Antibody Fv design against a Bacteroidota DUF2007 domain

The binder covers a patch of this DUF2007 domain-containing protein from Bacteroidota where a strand near the N terminus lies beside a helix near the C terminus. The surface mixes exposed backbone, nonpolar side chains and acidic residues. Every structure and binding effect described here is a computational prediction, with nothing measured.

Target sequence: MEDWVIVYTDAYPWNVHMAQSLLESNGIKTLVQDELTSQVIAFSMATGGVKLLVCPRDAERAAKILAEGGY

Starting Fv: VH: QVQLVQSGAEVKKPGSSVKVSCKASGGSFSRSAYGWVRQAPGQGLEWVGSVIPFLNFLNYARKFQGRVTITADKSSNIAYMELTSLRFEDTAVYYCARGLDTGKPRIVILRQAAMDVWGQGTTVTVSS VL: QSALTQPPSASGSPGQSVTISCTGTYNDDVYFFGFSWYQQHAGKVPKLMIFEDSKRPSGVPDRFSGSKSGNTASLTVSGLQAEDEADYYCSSYDVRLQSLVFGGGTKLTVL

Numbering is sequential along each chain, not by an antibody scheme. Binder residues are marked VH or VL. At the start, CDR-H3 runs along the target's Ile6 to Thr9 and reaches the helix at Ala63 and Ala67, while VL covers target Val5, Pro56 and Glu60. Each step is compared with the parent, the best design so far.

Step 1, VH Leu55Asn in CDR-H2, is predicted to be harmless. A hydrogen bond to target Thr9 replaces nonpolar contact with it, and VH Lys104 loses its bond to the target's Ala67 backbone. Threonine offers both a methyl and a hydroxyl, which may explain why either partner serves. The parent stays.

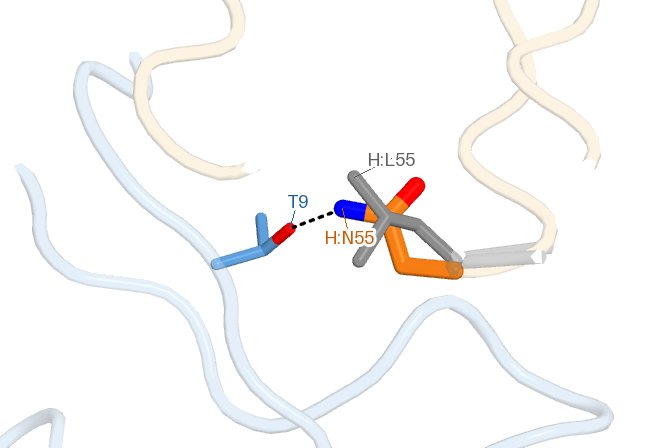
VH Leu55Asn beside target Thr9, with the old side chain gray, the new one orange and target residues blue. Only one of the repeated predictions is pictured each time, with dashes for its possible hydrogen bonds; the discussion ignores those that don't recur across predictions.

Step 2 is VH Ile107Val in CDR-H3, and predicted affinity falls sharply. Isoleucine nestles among target Tyr8, Ala63, Leu66, Ala67 and Tyr71. Valine, one carbon shorter, may underfill that hydrophobic pocket in this parent, but the variant has no reliable pose to inspect. The swap is dropped.

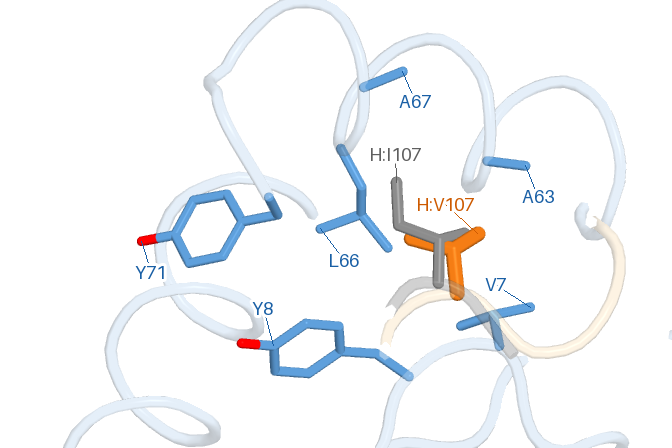
VH Ile107Val with target Tyr8, Ala63, Leu66, Ala67 and Tyr71.

In step 3, VH Ile109Leu is predicted to be very damaging. This CDR-H3 isoleucine rests against target Val7, and with leucine the complex cannot be placed with confidence. The two are isomers, so shape probably matters: isoleucine's branch near the backbone suits an extended strand. The parent is unchanged.

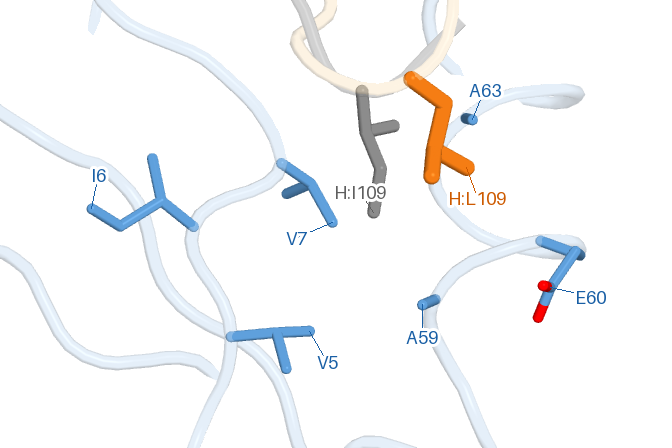
VH Ile109Leu near target Val7 and Ala63.

Step 4 combines VH Phe57Tyr/Ile109Met with VL Phe33Pro/Gln98His and is predicted to be severely harmful. In the parent, these VH residues touch target Ile6 and Val7, VL Phe33 lies on the helix, and VL Gln98 hydrogen-bonds to the target's Trp4 backbone. No dependable pose remains and no single swap can be blamed. None is kept.

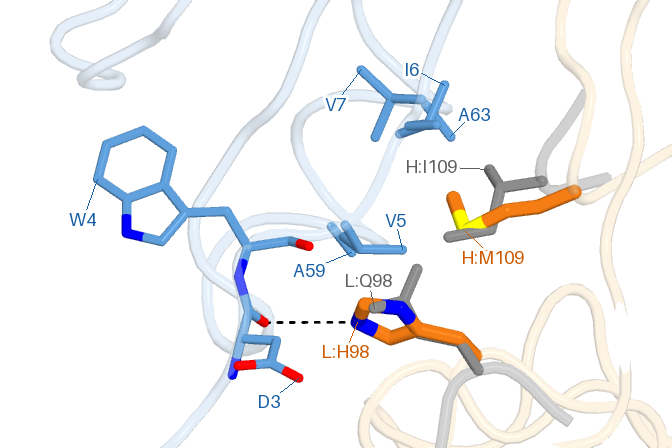
VL Gln98His and VH Ile109Met with target Trp4, Val5 and Val7.

With VH Ile107Thr, step 5, predicted affinity drops steeply. Threonine shortens the side chain and brings a hydroxyl to the pocket around target Leu66, where burying it would probably be costly. The binding mode becomes uncertain, and the parent stands.

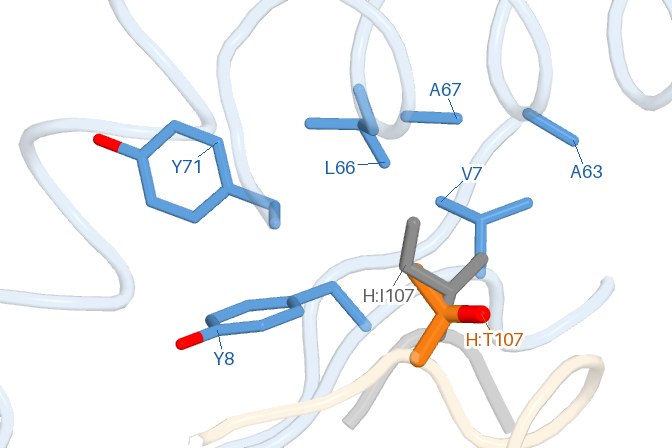
VH Ile107Thr with target Tyr8, Ala63, Leu66 and Tyr71.

Step 6, VH Arg106Phe with VL Gln98Glu, is predicted to be highly damaging. The arginine leans on target Tyr8, pairs backbones with Thr9 and forms a salt bridge with Asp10. Phenylalanine cannot make that bridge, and glutamate lacks the amide that could donate to the target's Trp4 backbone. Either could explain the lack of a settled pose, and both are discarded.

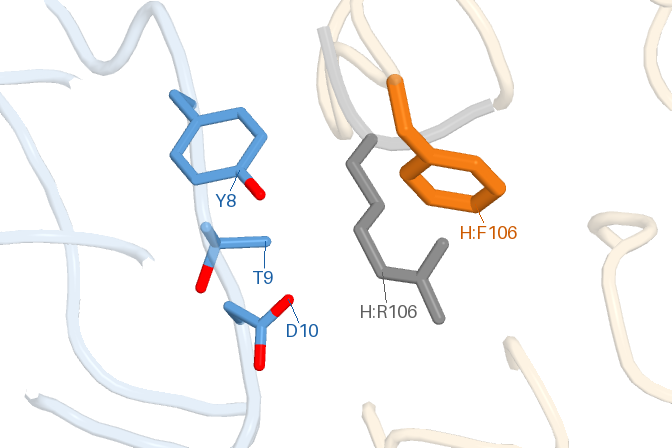
VH Arg106Phe beside target Tyr8, Thr9 and Asp10.

Step 7 joins VH Leu55Asn/Lys104His/Ile107Val with VL Phe33Thr, and predicted affinity rises. The pose shifts. VH Asn55 hydrogen-bonds to target Thr9, and VH His104 stays against Ala67 while bonding to the backbone of Tyr71 instead. VH Val107 touches only target Ala63, and VL Thr33 just grazes Glu60. VL Val30 and Tyr31 now reach target Arg57, while VH Arg62 loses its salt bridge to target Asp3. Valine fared badly alone, so its effect seems to depend on the accompanying swaps, though none can be credited individually. This becomes the parent.

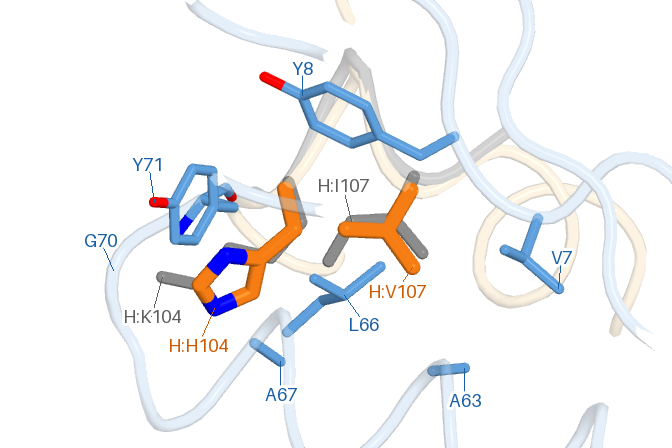
VH Ile107Val/Lys104His with target Ala63, Ala67 and Tyr71.

VH Ile52Leu, step 8, is predicted to be helpful and is carried forward. Neither side chain at this CDR-H2 position has a lasting contact with the target, so the contacts do not explain the gain.

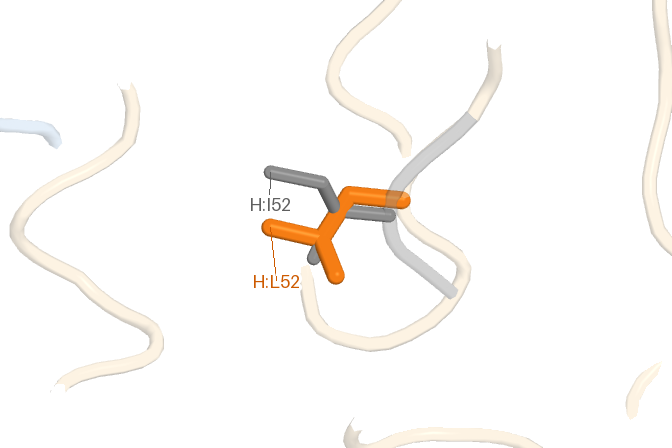
VH Ile52Leu, with no target residue close enough to be drawn.

Step 9, VL Tyr31Ser in CDR-L1, is predicted to be harmful. In this parent, the tyrosine hydrogen-bonds to target Glu2 and Arg57 and lies against Pro56 and Arg57. Serine keeps a hydroxyl but seems too short to reach them, and the salt bridge from VL Asp28 to target Arg57 also goes. Tyrosine stays.

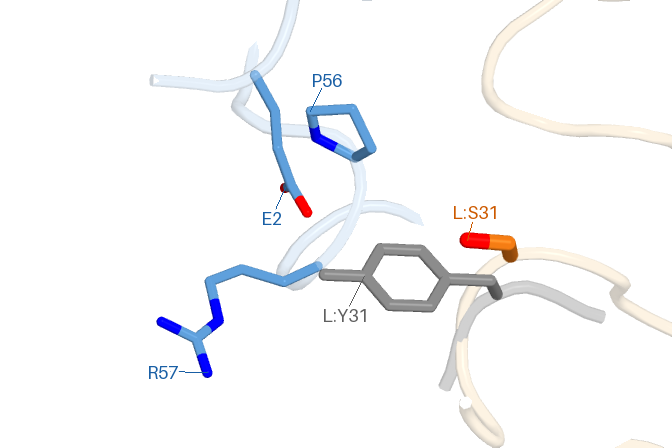
VL Tyr31Ser with target Glu2, Pro56 and Arg57.

In step 10, VH Ala113Arg in CDR-H3 is predicted to be tolerated, with no real gain. Alanine makes no consistent contact, whereas arginine forms a salt bridge with target Glu60. The cost of stripping water from the charges may cancel the benefit. The swap is not adopted.

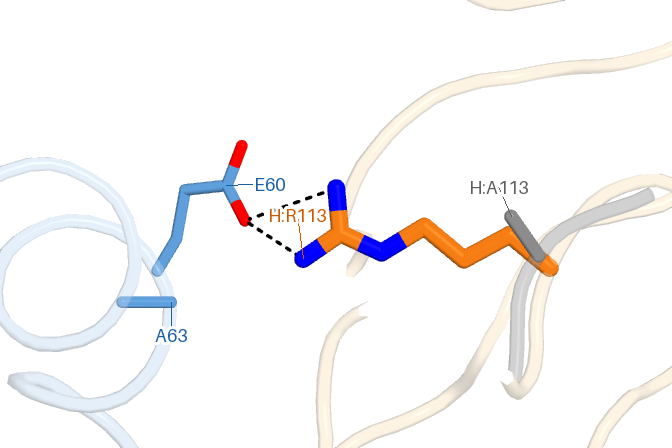
VH Ala113Arg near target Glu60 and Ala63.

Step 11 pairs VH Arg111Tyr with VL Thr33Phe and is predicted to be advantageous. The restored phenylalanine covers target Glu60 and Ala63 and makes a backbone hydrogen bond with Glu60, while VH position 111 stays off the target. VH Arg62 regains target Asp3 and VH Val107 reaches Leu66, although VL Asp28 lets go of Arg57 and VL Tyr31 of Pro56. Better coverage of the helix is a plausible cause, but neither swap is isolated. Both enter the parent.

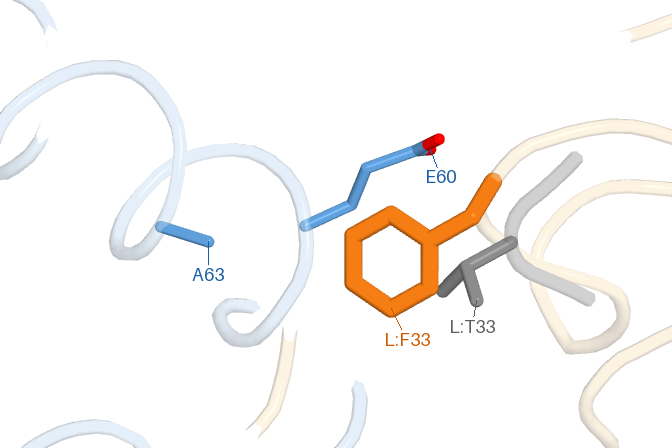
VL Thr33Phe against target Glu60 and Ala63.

Step 12 is VH Val108Thr with VL Phe32Met, for which predicted affinity falls. The threonine keeps valine's backbone pairing with target Val7, and the methionine, like phenylalanine, touches target Ala59 and Glu60. VL Gln98 loses its bond to the target's Trp4 backbone, which may contribute, but the contacts say little more. The parent is retained.

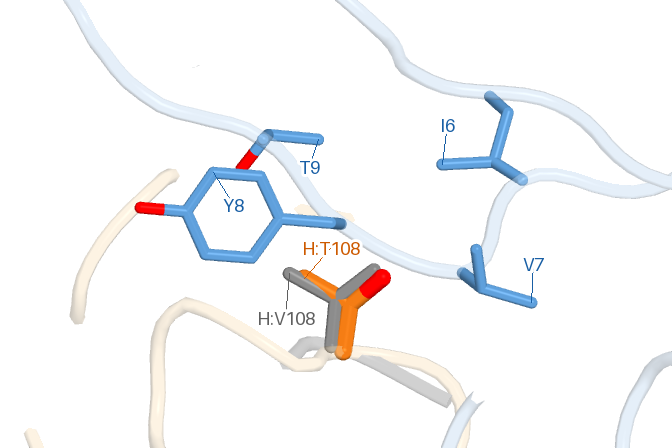
VH Val108Thr along target Ile6 to Thr9.

For step 13, VH Arg106Asp/Val107Met with VL Phe32Tyr/Arg96His, the predicted harm is large. Aspartate would put a negative charge beside target Asp10, and methionine may fit the pocket at target Tyr8 poorly. With no trustworthy pose and the VL swaps also present, these remain guesses. The set is dropped.

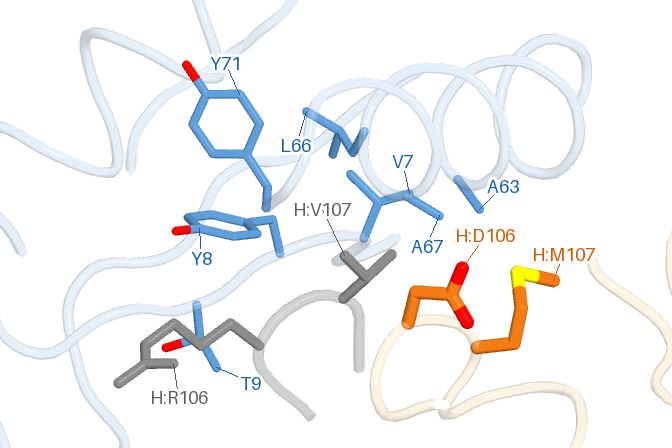
VH Val107Met/Arg106Asp laid onto the parent's pose, with target Tyr8, Thr9, Leu66 and Tyr71.

Step 14, VH Asn55Leu/Asn56Asp/His104Asn with VL Ser99Ala, is predicted to be strongly damaging and gives no convincing pose. Losing the histidine's hold on target Ala67 and Tyr71 could matter, as could adding an acid to an already acidic interface. Leucine and asparagine were about equal at VH 55 earlier, but the causes cannot be separated here. Nothing is carried forward.

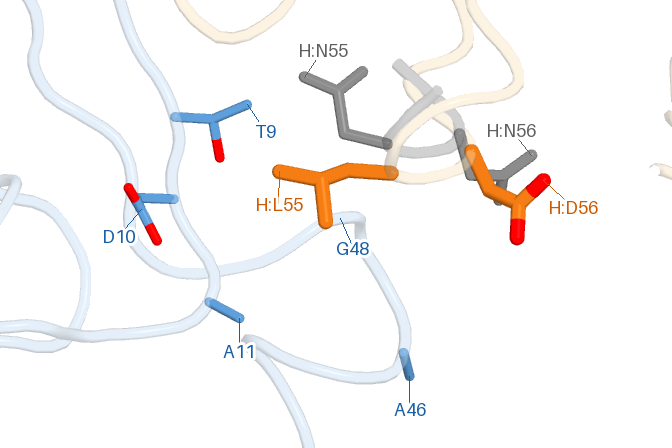
VH Asn55Leu/Asn56Asp with target Thr9, Asp10 and Ala46.

Step 15 brings VH Phe57Leu/Ile109Phe with VL Phe32Leu/Arg96Asp, and predicted affinity falls a long way. The leucines only brush target Ile6 and the helix where the rings sat firmly. VH Phe109 meets target Ala63 instead of Val7, and VH Leu110 loses Ala63. A new salt bridge from VL Asp96 to target Arg57 accompanies the loss of VH Arg62's bridge to Asp3. Poorer nonpolar fit probably outweighs the gains, and the parent stays.

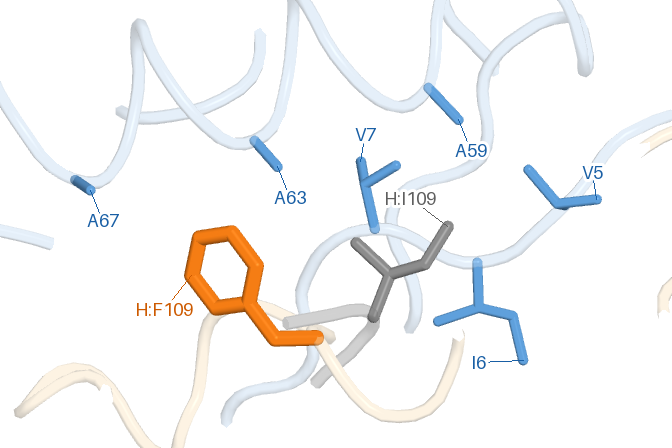
VH Ile109Phe with target Val7 and Ala63.

The best design comes from step 11. It carries VH Ile52Leu/Leu55Asn/Lys104His/Ile107Val/Arg111Tyr and the original VL. Its modelled interface is confident, and its predicted affinity is far above the start's.

Final Fv: VH: QVQLVQSGAEVKKPGSSVKVSCKASGGSFSRSAYGWVRQAPGQGLEWVGSVLPFNNFLNYARKFQGRVTITADKSSNIAYMELTSLRFEDTAVYYCARGLDTGHPRVVILYQAAMDVWGQGTTVTVSS VL: QSALTQPPSASGSPGQSVTISCTGTYNDDVYFFGFSWYQQHAGKVPKLMIFEDSKRPSGVPDRFSGSKSGNTASLTVSGLQAEDEADYYCSSYDVRLQSLVFGGGTKLTVL

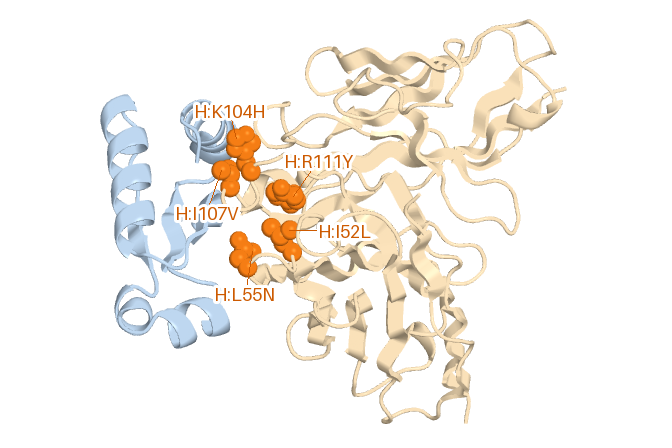
The final complex, with the target pale blue, the binder pale orange and side chains that differ from the start as orange spheres.

The predictions favor a CDR-H3 that pairs with the target's strand through the backbones of VH 106 and 108. They favor arginine at VH 106 facing target Asp10, isoleucine at VH 109 on Val7, and a branched nonpolar residue at VH 107 between Tyr8 and the helix. Valine works there only alongside other swaps, including VH His104 at the helix end.

Around this core, the favored designs place phenylalanines at VH 57 on target Ile6 and at VL 32 and 33 on the helix, keep VL Tyr31, and hold the target's Trp4 backbone with VL Gln98. Several of these preferences rest on combined swaps. The predictions argue against a polar residue at VH 107, reshaping VH 109, removing the positive charge at VH 106, and counting on an extra salt bridge alone to raise affinity.